Q: The target is a probable nicotinate-nucleotide adenylyltransferase from unclassified Elusimicrobiota, possibly one domain of it: MRIGIFGGSFDPVHCGHIHLAERMLKAHSLARVYFVPVKRSPFKSSSPLASAKDRLAMLNLALAGHPAFMVSSCELQRPAPSYTAHTVRFFRQKFPGAELCLMMGKDALRQFGKWKNSDFIRKECRLISIPRIGGISSSKIRARLASGRALPKKNLPGTVERYALKRKIY
The starting design is a 79-residue minibinder: MTFKELYEHWDDYTDKVREFIKKRLPGIDPEDALKVFRAQLKNFLNGEGQSFEEFIKSFIKDPKEAKEAYKKFLELFEK

This is the structural model for those sequences.
């Protein structure tokens, strides 16, 4: 069984993330894609704007219609900083016989040699490069939600938009 | 009652679950939440995804309120 591990801030999760996960599911014959929200990326200068719980809630809302997509809160349950090696160990223990596929963007791959326990990760996981999501970004969505303006349906699932607006997350 | 029985008899409990959502999870559209609850319950019963406790608590910022909400959810199906 082949399992994709998709780490990110998901601040918020949006249709670009979902479309990307669907492409990777097919391209790599994944049985599942696990969306793993991070507390803080070691490669970013700022913390996510939405709380860990709100990002988890928005993931749960977004993924309900996608039976192959799962959420894991494992990184949120650990003290910061959270390292990818701990997440890989968690998935190895949960799925001993699975082929783990770590989904990584270009910038993360360029910095991979600096990661804590990169040799362990390389041994336990196949690293798959994910393409850049064109036209849809969490920062643009956050700005639009902060202004109270509606988003095109193709940018954000309706469930996530309703939740973010009602909760005044952004 | 078990989560398996709740899932198998979901239609009998939707009104109770909707009422729980309205009371305890006011930031969520109740019909959005009902679909998510059913989907997440299925994943949990298949041994995948989050625990159902983590899932319910994800919608509630205050830890004390989150614990109480989960307790009240379980109480809907006690007897």
């Amino acid at each position: 069984m082949r399992i994709g591990i998709f780490g990110g801030s998901f601040d918020p999760v949006h249709c670009g993330h979902i479309h990307l996960a669907e492409r990777m599911l097919k391209a790599h014959s994944l049985a599942r894609v696990y969306f793993v929200p991070v507390k803080r990326s070691p490669f970013k200068s700022s913390s996510p704007l939405a709380s860990a719980k709100d990002r988890l809630a928005m993931l749960n809302l977004a993924l309900a219609g996608h039976p192959a997509f799962m959420v894991s809160s494992c990184e949120l349950q650990r003290p910061a900083p959270s390292y990818t090696a701990h997440t890989v160990r968690f998935f190895r223990q949960k799925f001993p016989g699975a082929e783990l596929c770590l989904m990584m963007g270009k910038d993360a791959l360029r910095q991979f040699g600096k990661w804590k326990n990169s040799d362990f990760i390389r041994k336990e996981c196949r690293l798959i490069s994910i393409p850049r999501i064109g036209g849809i970004s969490s920062s643009k969505i956050r700005a639009r939600l902060a202004s109270g303006r509606a988003l095109p349906k193709k940018n954000l699932p309706g469930t996530v938009e309703r939740y973010a607006l009602k909760r005044k997350i952004y | 009652m078990t989560f398996k029985e709740l899932y198998e008899h979901w239609d009998d409990y939707t009104d109770k679950v909707r009422e729980f959502i309205k009371k305890r999870l006011p930031g969520i559209d109740p019909e959005d939440a009902l679909k998510v609850f059913r989907a997440q319950l299925k994943n949990f019963l298949n041994g995948e995804g989050q625990s159902f406790e983590e899932f319910i608590k994800s919608f509630i910022k205050d830890p004390k309120e989150a614990k109480e909400a989960y307790k009240k959810f379980l109480e809907l199906f006690e007897k």
Where do they meet?

A: The binder's second and third helices and nearby loops cover the target's helical stretches around N60 and Y163, and its strands bearing R32, Y34 and M70. All structures and effects on binding here are computed, with no experimental test. Each trial mutates the template, the best design so far.

Q: What does E to A at binder position 48 do? This loop glutamate forms a salt bridge with target R32 and rests against M70.

A: It scores far below the template. Alanine still meets M70 but cannot pair with R32, the likely cost.

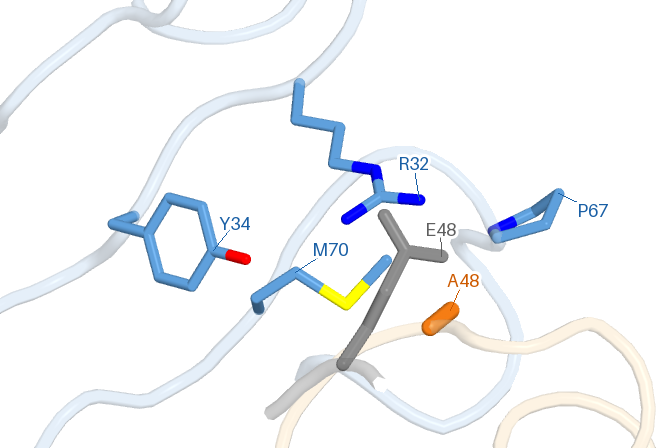
E48A near target R32 and M70, with the old side chain gray, the new one orange and target residues blue. Throughout, dashed lines are the polar contacts of just the one model drawn; a bond that most other predictions lack is treated as absent in the text.

Q: Next door is G to E at position 49, whose backbone hydrogen-bonds to target Y34.

A: That is far inferior by the score. Glutamate only grazes target Y34 and K94, and the bond disappears. The loop may need glycine's small size or flexibility.

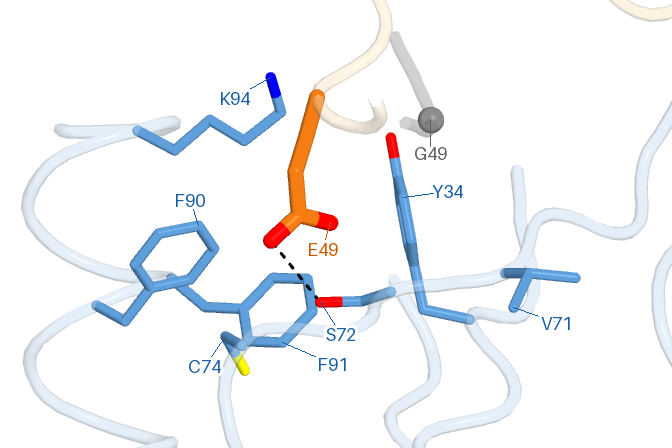
G49E near target Y34 and K94, with the old binder laid onto the new pose.

Q: And E to N at position 54, in the third helix, which hydrogen-bonds to target S73 and Q77?

A: It scores below the template. The shorter asparagine just brushes Q77, though that does not establish the lost bonds as the cause.

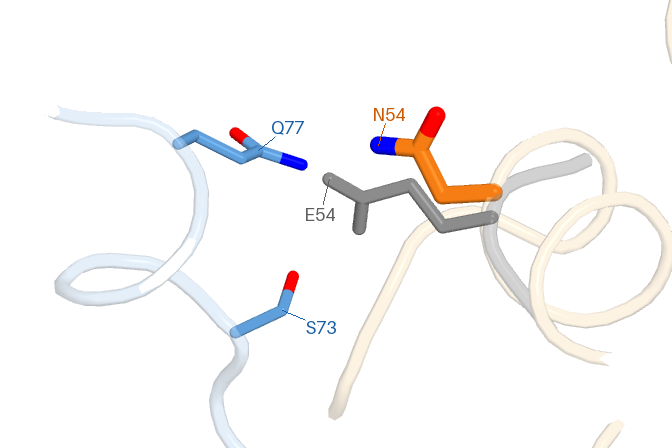
E54N beside target S73 and Q77.

Q: In the second helix, D32 touches target T159 and pairs with R162. How does D to E at position 32 fare?

A: By the score it is inferior. Both contacts survive, but binder V36 leaves target N60. Perhaps the longer side chain nudges the helix.

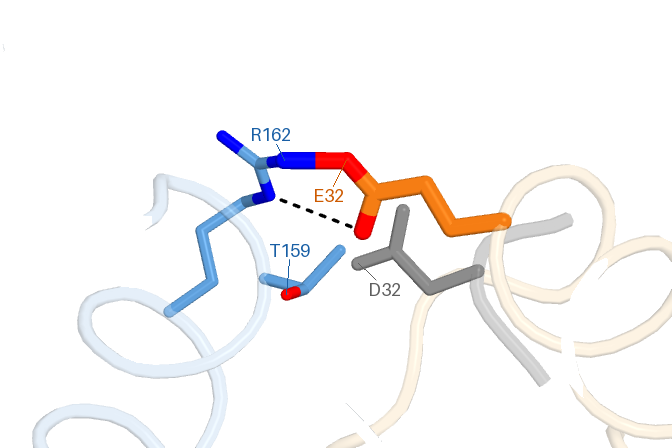
D32E with target T159 and R162.

Q: What about S to A at position 58? This third-helix serine lies against target L56 and hydrogen-bonds to N60.

A: The design scores well below the template. Alanine loses both contacts and merely skims target K53, suggesting that the hydroxyl anchors this helix.

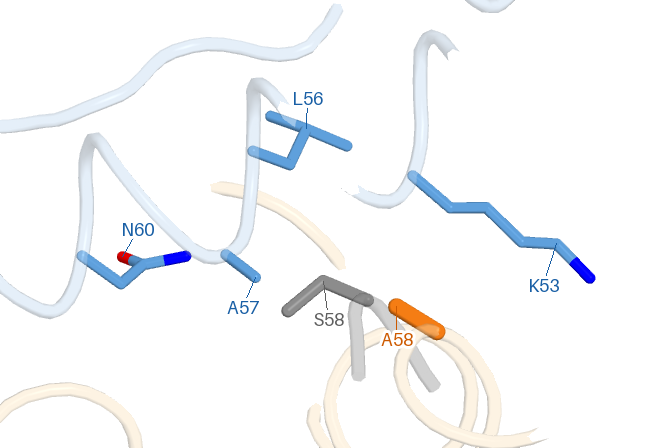
S58A among target K53, L56, A57 and N60.

Q: Suppose the partner of target R32 and M70 becomes valine, E to V at position 48?

A: Valine scores below glutamate. The binder shifts, and valine meets target P67 instead. Losing the charge pair probably loosens the loop's placement.

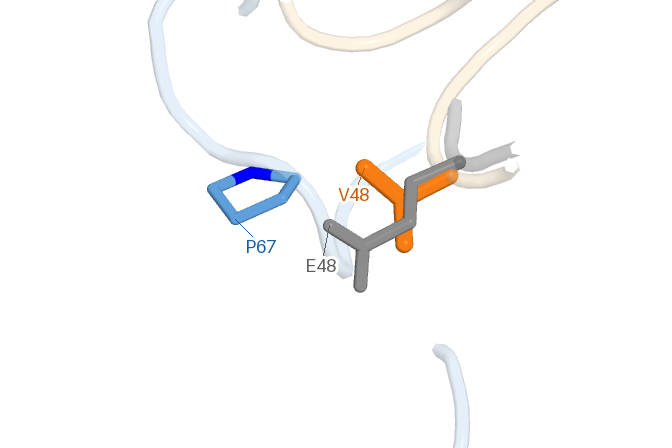
E48V by target P67, with the old binder laid onto the new pose.

Q: And E to W at position 48, replacing those same contacts?

A: It is inferior to the template by the score. Tryptophan spreads across target M1, I3, R32, Y34, M70 and F95, yet that surface apparently cannot replace the salt bridge.

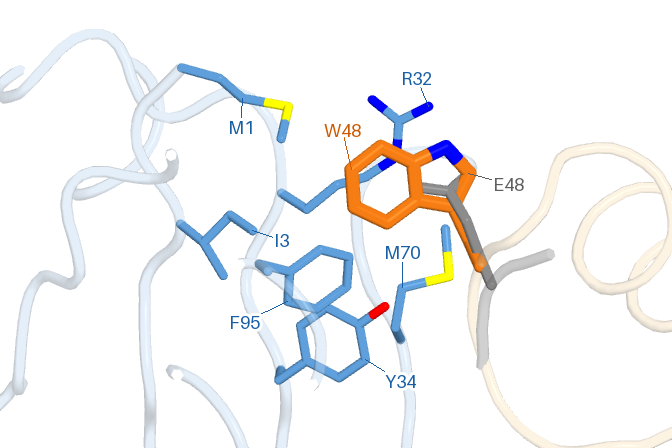
E48W with target M1, I3, R32, Y34, M70 and F95.

Q: Binder F59, in the third helix, sits against target A57 and makes a backbone hydrogen bond with R167. What comes of F to W at position 59?

A: It scores far below the template. Tryptophan trades those contacts for target Y163, and binder Q50 loses its bond to target N60. The larger ring may not fit.

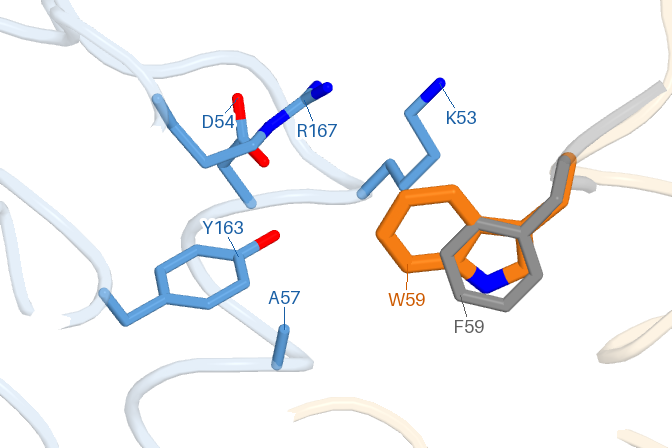
F59W near target A57, Y163 and R167, with the old binder laid onto the new pose.

Q: How about K to V at position 57, a third-helix residue with a backbone hydrogen bond to target K53?

A: Valine is inferior by the score. The bond persists, so the contacts offer no explanation. Valine's weaker preference for helices might contribute.

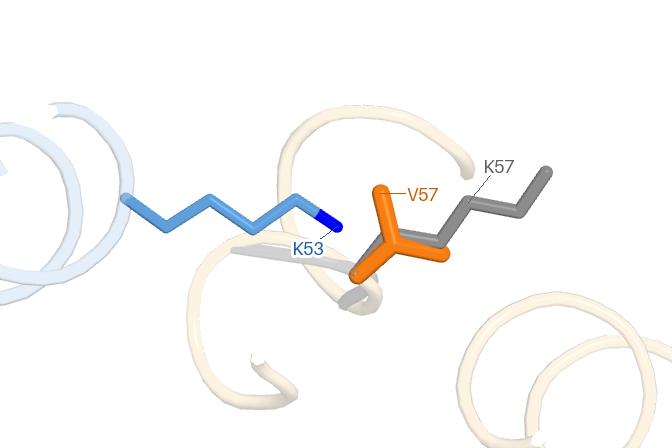
K57V beside target K53.

Q: What follows from V to M at position 36, where the second helix nestles against target N60, L61 and A64?

A: The mutant scores below the template. Methionine keeps N60 and L61 but loses A64, so a compact side chain seems to fit better.

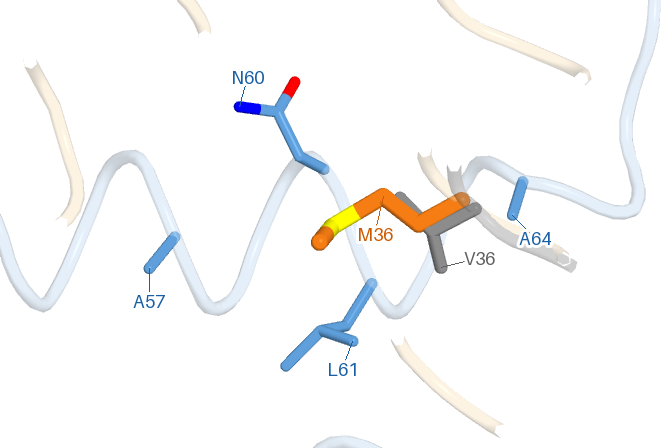
V36M with target N60, L61 and A64.

Q: Binder L25, in a loop, has no stable contact with the target. What does L to F at position 25 do?

A: It scores far below the template. Phenylalanine makes no stable contact either, but the binder shifts toward target P67, and its A39 and N43 leave target A64 and M70. The ring may disturb the binder's own packing.

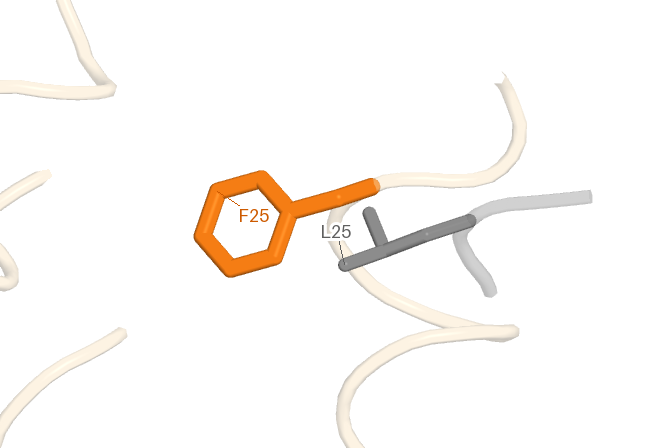
L25F, with no target residue close enough to draw.

Q: And F to M at position 55, in the third helix against target N60?

A: This scores above the template and replaces it. Methionine hardly reaches N60, but binder S58 gains contact with target A57, and binder Q50 forms a backbone-to-backbone hydrogen bond with target V71. Binder K57 loses its bond to target K53. A flexible side chain may let its neighbors settle closer.

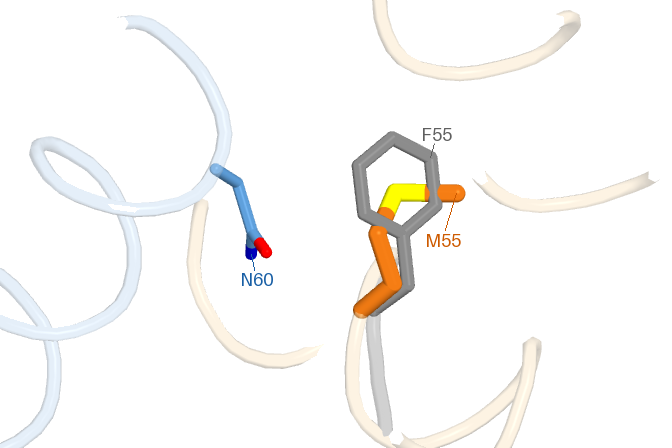
F55M beside target N60.

Q: With M55 in place, E48 still meets target R32 and M70. What about E to L at position 48?

A: Leucine is far inferior by the score. It keeps M70 and makes a backbone hydrogen bond with target Y34, but binder G49 and Q50 lose their bonds to target Y34 and V71. Without the salt bridge, the loop seems to rearrange.

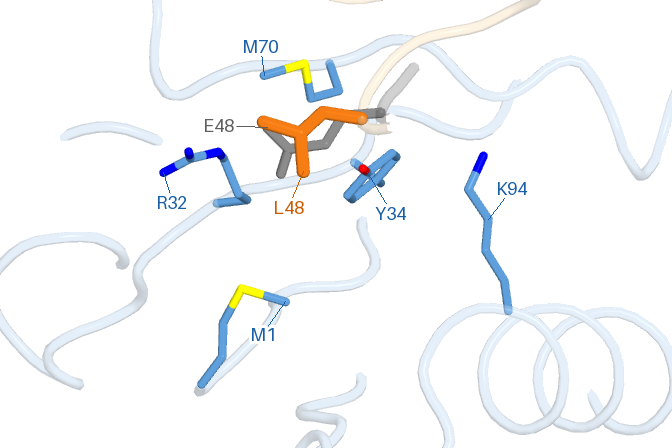
E48L near target R32, Y34 and M70.

Q: What if the charge facing target R32 is reversed, E to R at position 48?

A: That scores far below the template. Arginine touches R32 and M70, placing like charges together, and binder G49 loses its bonds to target Y34 and K94. Repulsion probably compounds the loss of the salt bridge.

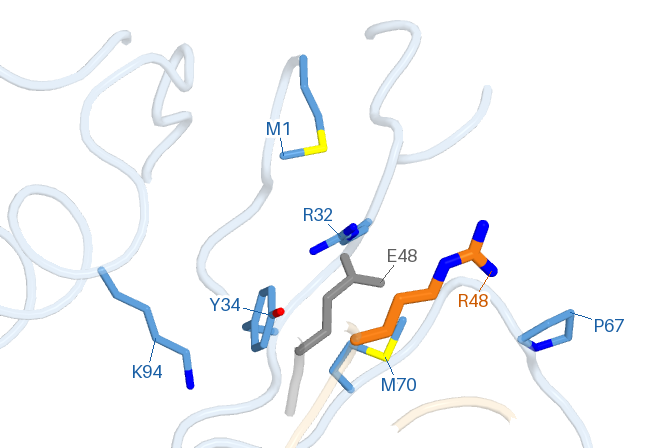
E48R near target R32, M70 and K94.

Q: How does D to W at position 32 compare, given aspartate's contacts with target T159 and R162?

A: By the score it is greatly inferior. The binder's placement is too uncertain to describe contacts. Along with the glutamate trial, this suggests the site favors a short acid.

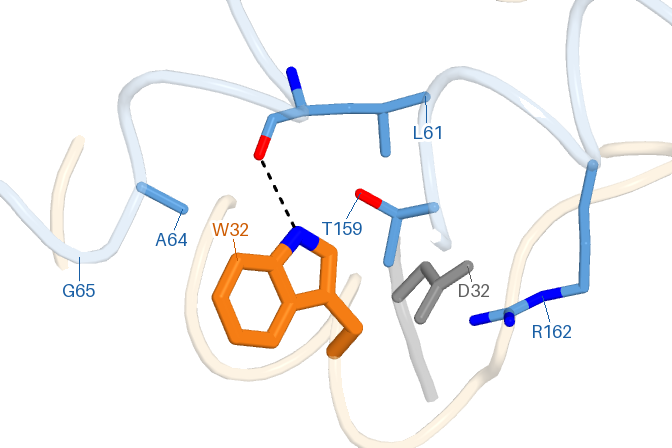
D32W near target T159 and R162.

Q: In this template, binder E54 hydrogen-bonds to target S73. What happens with E to L at position 54?

A: It scores about level with the template, which stays. Leucine only brushes target L56, S73 and Q77, so the bond looks dispensable here. The contacts do not explain why asparagine fared worse, though it was tried on the earlier template.

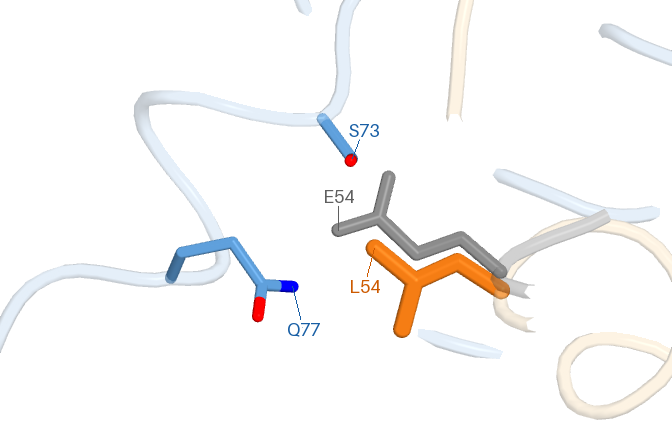
E54L beside target S73 and Q77.

Q: And E to N at position 48, putting an amide where the acid meets target R32 and M70?

A: The score falls below the template's. Asparagine touches both and hydrogen-bonds to R32, but binder G49 and Q50 lose their bonds to target Y34 and V71. A neutral partner appears to be an incomplete substitute for the acid.

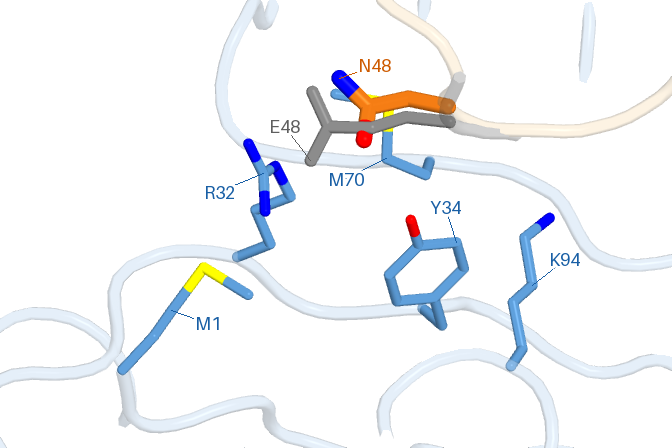
E48N near target R32, Y34 and M70.

Q: What about N to R at position 43, in the second helix against target M70?

A: Arginine is superior by the score and joins the template. It keeps M70 and hydrogen-bonds to the backbone of target L63, H66 and F69. Its length and multiple donors probably let it reach carbonyl oxygens where the target's helix gives way to a loop and strand.

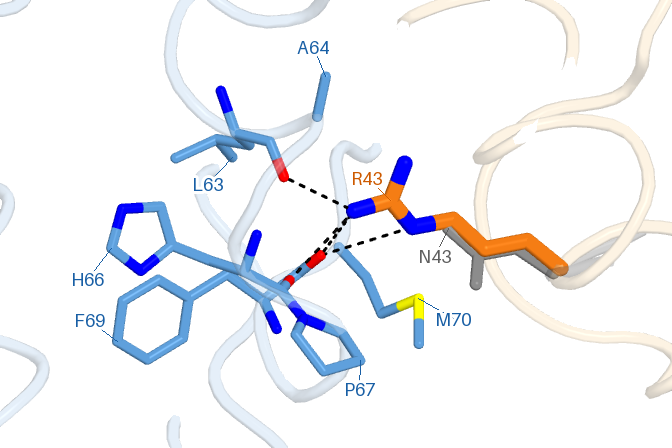
N43R with target L63, H66, F69 and M70.

Q: Which design is best overall?

A: The one carrying F to M at position 55 and N to R at position 43, which scores far above the start: MTFKELYEHWDDYTDKVREFIKKRLPGIDPEDALKVFRAQLKRFLNGEGQSFEEMIKSFIKDPKEAKEAYKKFLELFEK

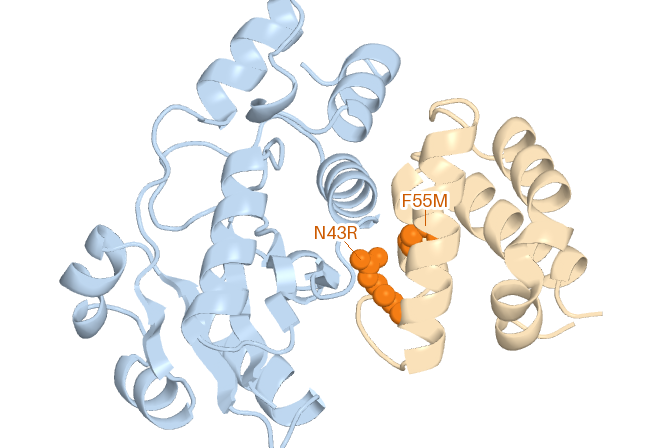
The final complex, with the target pale blue, the binder pale orange and the changed side chains as orange spheres.

Q: What does this target want from a binder?

A: The predictions favor acids at binder positions 48 and 32: glutamate facing target R32, and the shorter aspartate facing target R162. They favor arginine at 43 to reach the target's backbone, glycine at 49 beside target Y34, and serine at 58 to bond with target N60. For nonpolar fit, they prefer compact valine at 36, methionine at 55 and phenylalanine at 59, while position 54 accepts leucine about as well as glutamate.

They argue against removing or reversing the charge at 48, enlarging 25, 32, 36, 49 or 59, dropping the hydroxyl at 58, and using asparagine at 54 or valine at 57. Predicted binding here seems to depend more on well-placed polar partners and a close fit than on added bulk.